Minibinder variants against a DUF1828 domain-containing protein

Target, a DUF1828 domain-containing protein from Colwelliaceae: MVTWPALIKHDGEDELIYIESQTQWQNDEEMLLYIFTERDVLIDASGKVFSLSVLQQNINAEQHLAIASVDNILELVRAHAAISQQCCIEKIFCQTTAQAIELVKELAD

Starting binder: SATREDALRLDREALARVLMRLVSKGIVPSERKIIKAMKLYLRAQGVSERLASRADYRRLARGFQARVARRKARAIREGKLQ

Predicted structure:
């Protein structure tokens, strides 16, 4: 089961999408624009990696594909920050996966 | 091999498939989100996004956004949407 907040990562795309809650996920009608492939994932607050195509059909899916480390998530966050920010990316550090995910929210101005 | 016109056609076709769902929900996506979606559509088909220019994608996205907005406004006037 997904632990919120979470990040959406489309394969091959550096821009991350922050989702704060299950209610936000279920009510985000703009997700109709995005076509999820089998390589697109959600990374939850505990570091569990889920298939977006599976979650789209069943939000309560228990099967995760992998566990991402804080360092794995930070690498993604830094790539995301590079799109819209030009300094201090290398100073981004944190202790937990949940903290790393929250950084994406704070990078949105 | 795919051409510039093939890439733009694939994106136009994919956007057309979601048009009425967006209208029925009263959603007018931003240009940025439409451009992101277009790149994802091409990637899903194994087509390079570099076949068309940034200006090409901006023009197509703006046209789609305007179409969604116009259809939404019509639905509101007709009492089919709040």
């Amino acid at each position: 089961m997904v632990t919120w907040p979470a990040l959406i990562k489309h394969d091959g795309e550096d821009e991350l999408i922050y989702i704060e809650s299950q209610t936000q996920w279920q009510n985000d009608e703009e997700m109709l624009l995005y076509i999820f492939t089998e390589r697109d994932v959600l990374i939850d607050a505990s570091g569990k990696v889920f298939s977006l195509s599976v979650l789209q059909q069943n939000i309560n899916a228990e099967q995760h594909l992998a566990i991402a480390s804080v360092d794995n998530i930070l690498e993604l966050v830094r790539a995301h920050a590079a799109i819209s920010q030009q300094c201090c990316i290398e100073k981004i550090f944190c202790q937990t996966t949940a903290q790393a995910i929250e950084l994406v929210k704070e990078l949105a101005d | 091999s795919a051409t510039r016109e093939d890439a733009l056609r694939l994106d136009r076709e994919a956007l057309a498939r979601v048009l009425m769902r967006l209208v029925s929900k009263g959603i007018v996506p931003s240009e940025r989100k439409i451009i992101k979606a277009m790149k994802l559509y091409l990637r899903a088909q194994g087509v390079s996004e570099r076949l068309a220019s940034r200006a090409d994608y901006r023009r197509l996205a703006r046209g789609f956004q305007a179409r969604v907005a116009r259809r939404k406004a019509r639905a509101i006037r007709e009492g089919k949407l709040q």

All structures and binding effects below were computed, not measured.

1. K36N — call: predicted binding far worse than the starting design, which served as the first parent. In that design, K36 on binder helix 2 formed a salt bridge with target E15. Asparagine is shorter than lysine and uncharged, and the mutant could not be placed reliably on the target. Loss of the charge pair was a likely cause, and the change was dropped.

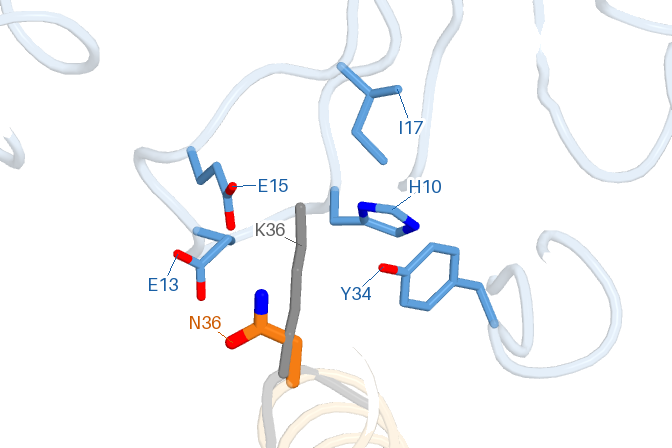
Binder change K36N, overlaid on the parent's pose near target H10, E13, E15 and Y34, with the old side chain gray, the new one orange and target residues blue. The close-ups each come from a single predicted structure, whose polar contacts are dashed; a bond that most other predictions lack is treated as absent in the text.

2. Status of R21K, I27K and K33I together: predicted affinity greatly diminished versus the parent. In the parent binder, R21 on helix 1 grazed target L32, loop residue I27 lay against target E29, and K33 on helix 2 lay against target E30. The mutant had no dependable binding pose. Removing a positive charge beside a glutamate may have hurt, as may trading the loop's hydrophobic side chain for lysine, but the effects could not be separated.

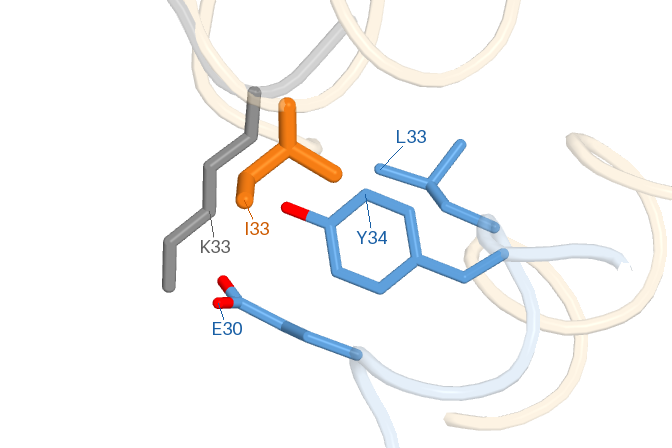
Binder change K33I, overlaid on the parent's pose, with target E30, L33 and Y34.

3. For the L15Y, I34K and R43L mutant, the interface was predicted to be far weaker than the parent's. Binder L15 (helix 1) and I34 (helix 2) had sat at the fringe of target L33, while binder R43 (helix 2) had touched target G12 and hydrogen-bonded to its backbone. A leucine side chain cannot donate that bond, and a lysine near target L33 would put charge beside a nonpolar surface. With the mutant's placement uncertain, neither explanation could be confirmed.

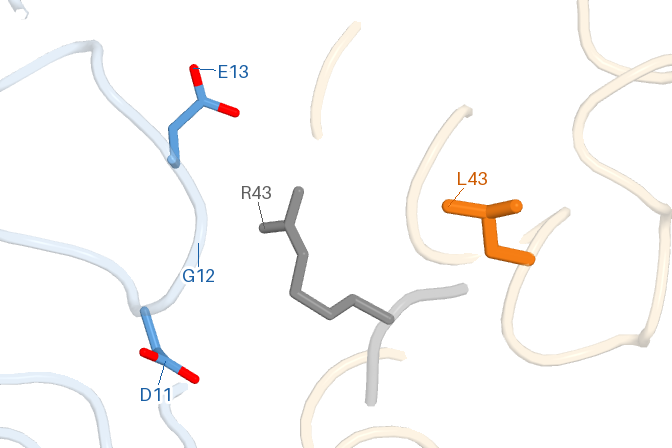
Binder change R43L, overlaid on the parent's pose, with target D11, G12 and E13.

4. K36M — call: worse than the parent in predicted binding. Methionine has roughly the reach of lysine but cannot form its salt bridge with target E15, and no reliable pose emerged. The penalty was smaller than for K36N, perhaps because a long side chain retained some value. Both results suggested that the positive charge mattered here.

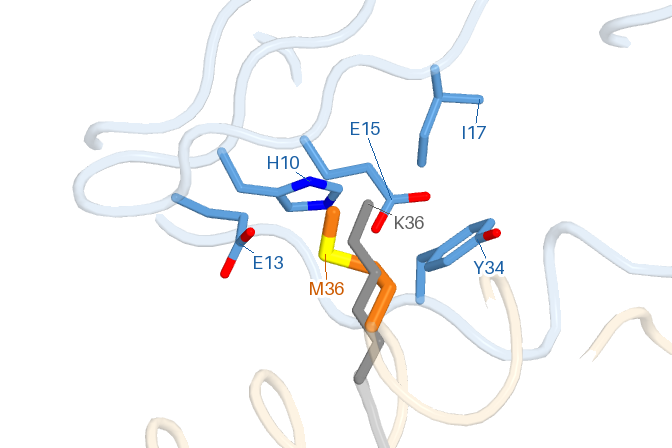
Binder change K36M, with target H10, E13, E15 and Y34.

5. Status of L40V: computed affinity diminished versus the parent. L40, on binder helix 2, had rested against the rings of target H10 and Y34. Valine is also hydrophobic, but it is shorter and less favorable in a helix. It may have fallen short of those rings, although the modelled complex was too uncertain to show this.

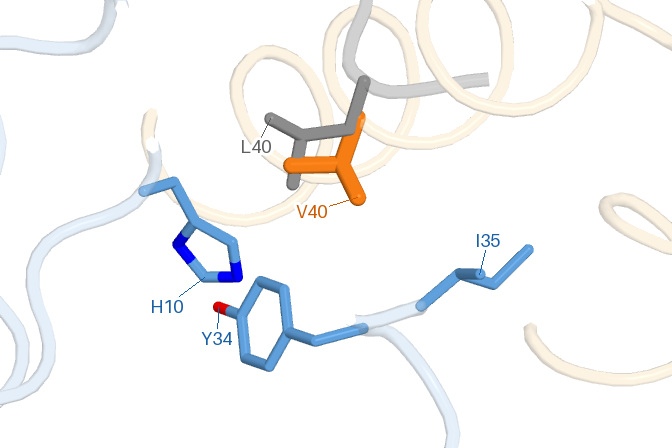
Binder change L40V, with target H10, Y34 and I35.

6. The A14M mutant was predicted to bind the target better than the parent did. A14, on binder helix 1, had made no consistent contact, whereas methionine reached target I35. Nearby, binder R21 settled against target L32 and gained hydrogen bonds to the backbone of target L32 and Y34. In exchange, binder Y41 lost its hydrogen bond to the target L33 backbone, and binder R43 no longer lay against target G12. The longer nonpolar side chain probably helped by extending the hydrophobic interface. This mutant became the parent.

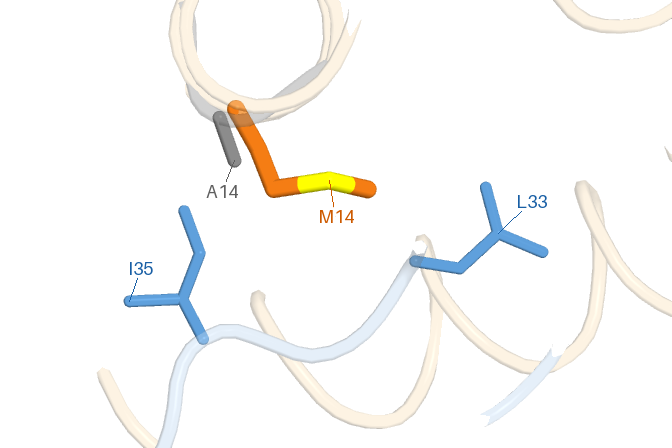
Binder change A14M, with the old binder overlaid on the new pose beside target L33 and I35.

7. V18F, Y41H and R43K — call: far worse predicted binding than the new parent. Binder V18 on helix 1 had nestled against target L33 and I35. On helix 2, Y41 had contacted target I35, and R43 had formed a salt bridge with target E13. The mutant gave no trustworthy pose. Phenylalanine may have crowded a site that suited valine, and histidine offers less nonpolar surface than tyrosine. R43K kept the charge, but its share of the loss was unknown.

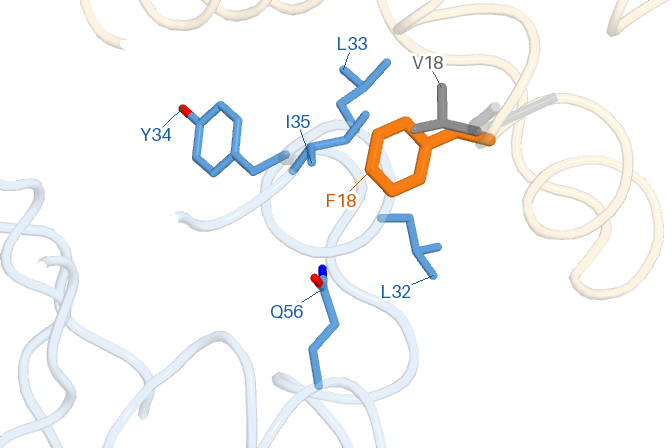
Binder change V18F, overlaid on the parent's pose, with target L32, L33, Y34 and I35.

8. Status of R17M, A37L and Y41K: modelled affinity sharply reduced from the parent. Binder R17 (helix 1) and Y41 had both leaned on target I35, and the small A37 (helix 2) had fitted against target L33 and Y34. The mutant's position on the target was unresolved. Leucine may have been too bulky for the alanine's space, and lysine may have covered target I35 less well than an aromatic ring, but no single change could be blamed.

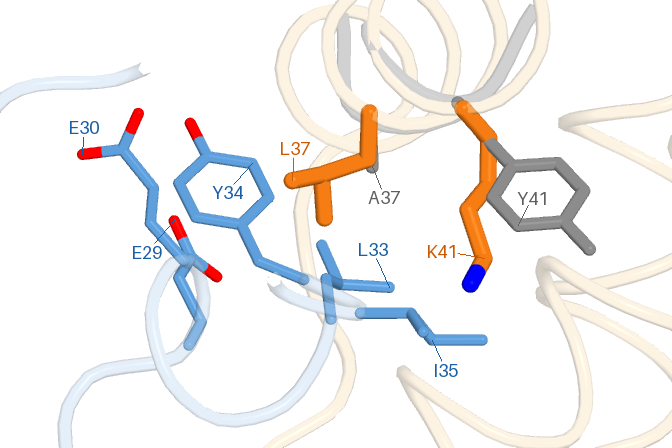
Binder changes A37L and Y41K, overlaid on the parent's pose, with target E29, E30, L33, Y34 and I35.

9. For the R21K mutant, predicted binding was about the same as the parent's. Binder R21 had lain along target L32 and hydrogen-bonded to the backbone of target L32 and Y34. Lysine kept only the hydrogen bond to L32. Its amino group was apparently an adequate donor in this background, but it brought no advantage, so the parent kept R21.

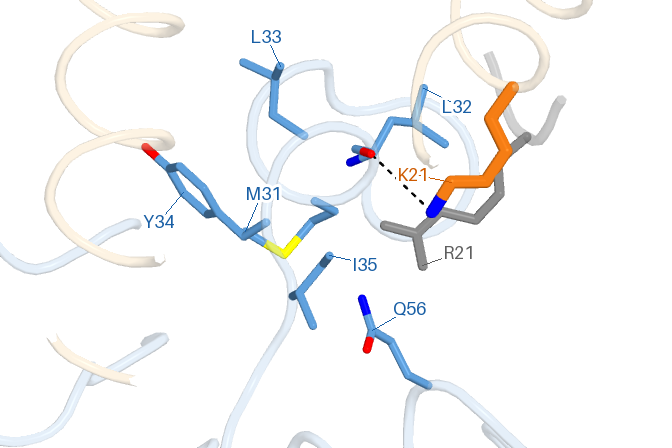
Binder change R21K, with target M31, L32, L33, Y34 and I35.

10. R71E — call: better than the parent in predicted binding. Position 71 lay on binder helix 3, and neither arginine nor glutamate made a lasting contact with the target, so the contacts did not explain the gain. One possibility was that glutamate eased charge repulsion within this arginine-rich helix. The parent now carried A14M and R71E.

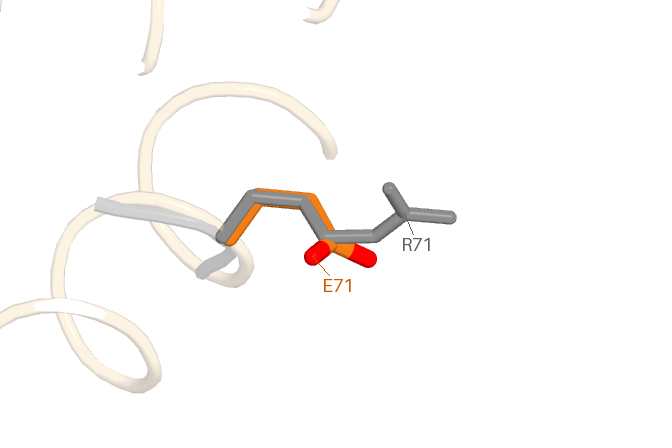
Binder change R71E, with no target residue close enough to be drawn.

11. Status of M14I, I27Y and V28K: expected affinity far below the parent's. Binder M14 had contacted target I35. In the binder loop, I27 had rested on target N27 and E29, and V28 had only brushed target E29. No convincing pose was found for the mutant. The shorter, branched isoleucine might have missed target I35, or the larger side chains might have distorted the loop.

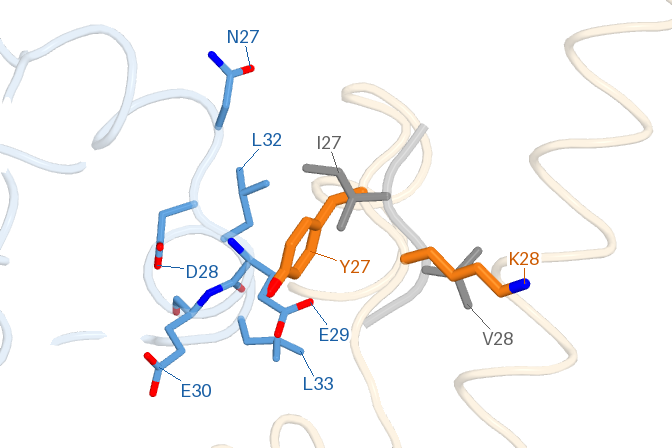
Binder changes I27Y and V28K, overlaid on the parent's pose, with target N27, D28, E29 and E30.

12. For the L22N, I34F and Y41N mutant, the interface was computed to be much weaker than the parent's. All three original binder residues had covered nonpolar target side chains: L22 on helix 1 met target L32 and L33, I34 met target L33, and Y41 met target I35. The mutant could not be positioned with confidence. Small polar asparagines were probably poor partners for this patch, and the bulk of phenylalanine may have added to the loss.

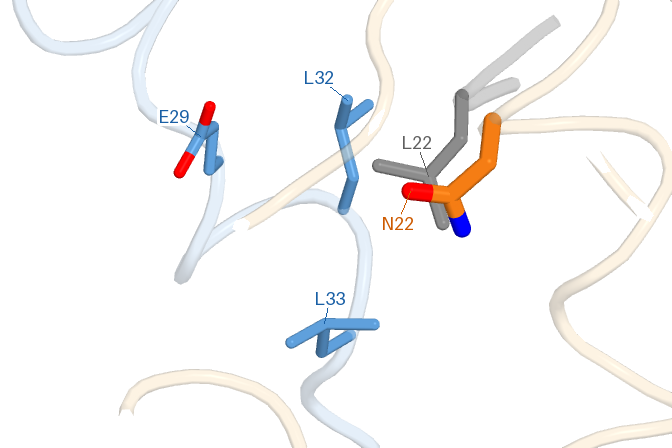
Binder change L22N, with target E29, L32 and L33.

13. I34V — call: essentially no predicted difference from the parent. Valine preserved the contact that binder I34 had made with target L33, although binder I27 lost its contact with target E29. The position appeared to tolerate a slightly smaller aliphatic side chain. The change was not carried forward.

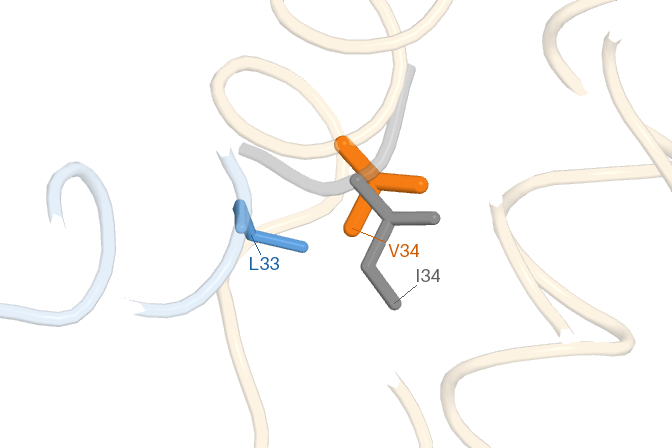
Binder change I34V, with target L33.

14. Status of R21K, this time in the parent carrying R71E: predicted affinity diminished. Binder R21 had again contacted target L32 and hydrogen-bonded to the backbone of target L32 and Y34. Here lysine only skimmed L32, without the hydrogen bond it had kept in mutant 9. The comparison suggested that lysine was tolerated when it held that bond, and that arginine's broad guanidinium group engaged the backbone more dependably. The contacts did not show why the background mattered.

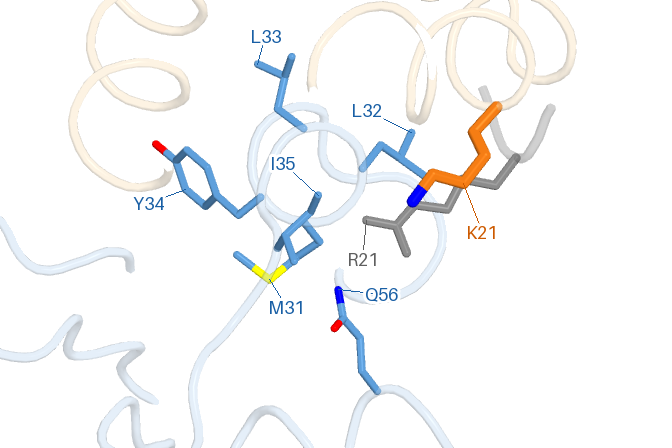
Binder change R21K, with target M31, L32, L33, Y34, I35 and Q56.

15. The D11L, A44K and R58E mutant was predicted to bind far better than the parent. A44, on binder helix 2, had made only glancing contact with target T37. Lysine in its place lay against target H10, hydrogen-bonded to it and to the target I35 backbone, and formed a salt bridge with target D40. Its long chain and charged tip seemed well suited to these polar partners. Binder positions 11 (helix 1) and 58 (helix 3) had no persistent target contact before or after. A44K was thus the most visible explanation, but it was not tested alone, and the other changes could have acted through the binder's fold. All three entered the parent.

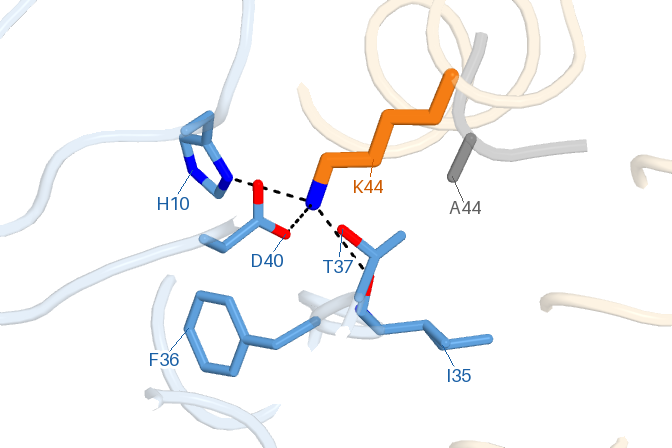
Binder change A44K, with target H10, I35, F36, T37 and D40.

16. R43Y — call: worse predicted binding than the parent. The salt bridge from binder R43 to target E13 gave way to a tyrosine contact with target G12, and binder K44 gained a contact with target T37. The new packing apparently did not make up for the lost charge pair on this acidic target loop, and R43 was kept.

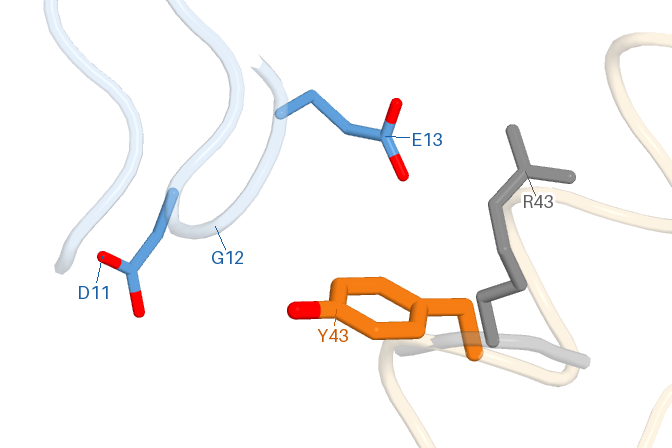
Binder change R43Y, with target D11, G12 and E13.

The best design of the series was mutant 15, which carried D11L, A14M, A44K, R58E and R71E. It had a confidently modelled interface and was predicted to bind far better than the start.

Final binder: SATREDALRLLREMLARVLMRLVSKGIVPSERKIIKAMKLYLRKQGVSERLASRADYERLARGFQARVAREKARAIREGKLQ

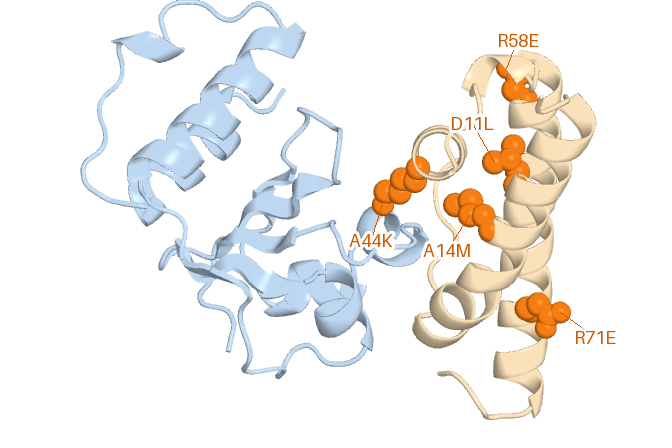
The whole final complex, with the target pale blue, the binder pale orange and the side chains that differ from the start shown as orange spheres.

The predictions favored a binder that covered target L32, L33, Y34 and I35 with closely fitted, largely nonpolar side chains: M14, V18 and L22 on helix 1, and I34, A37, L40 and Y41 on helix 2. Reach appeared useful at binder positions 14 and 40, while position 34 accepted isoleucine or valine. Arginine at binder position 21 was the more dependable hydrogen-bond donor to the backbone of the same target segment.

Around this patch, the predictions favored long, positively charged binder side chains facing the target's acidic residues: K33 with target E30, K36 with target E15 and E30, R43 with target E13, and K44 with target D40. Away from the interface, they preferred glutamate to arginine at binder position 71. They disfavored neutral replacements for binder K36 or R43 and shortening L40 to valine. On the less direct evidence of combined changes, they also argued against bulk at binder positions 18 and 37, and against small polar or charged replacements at 22, 34 and 41.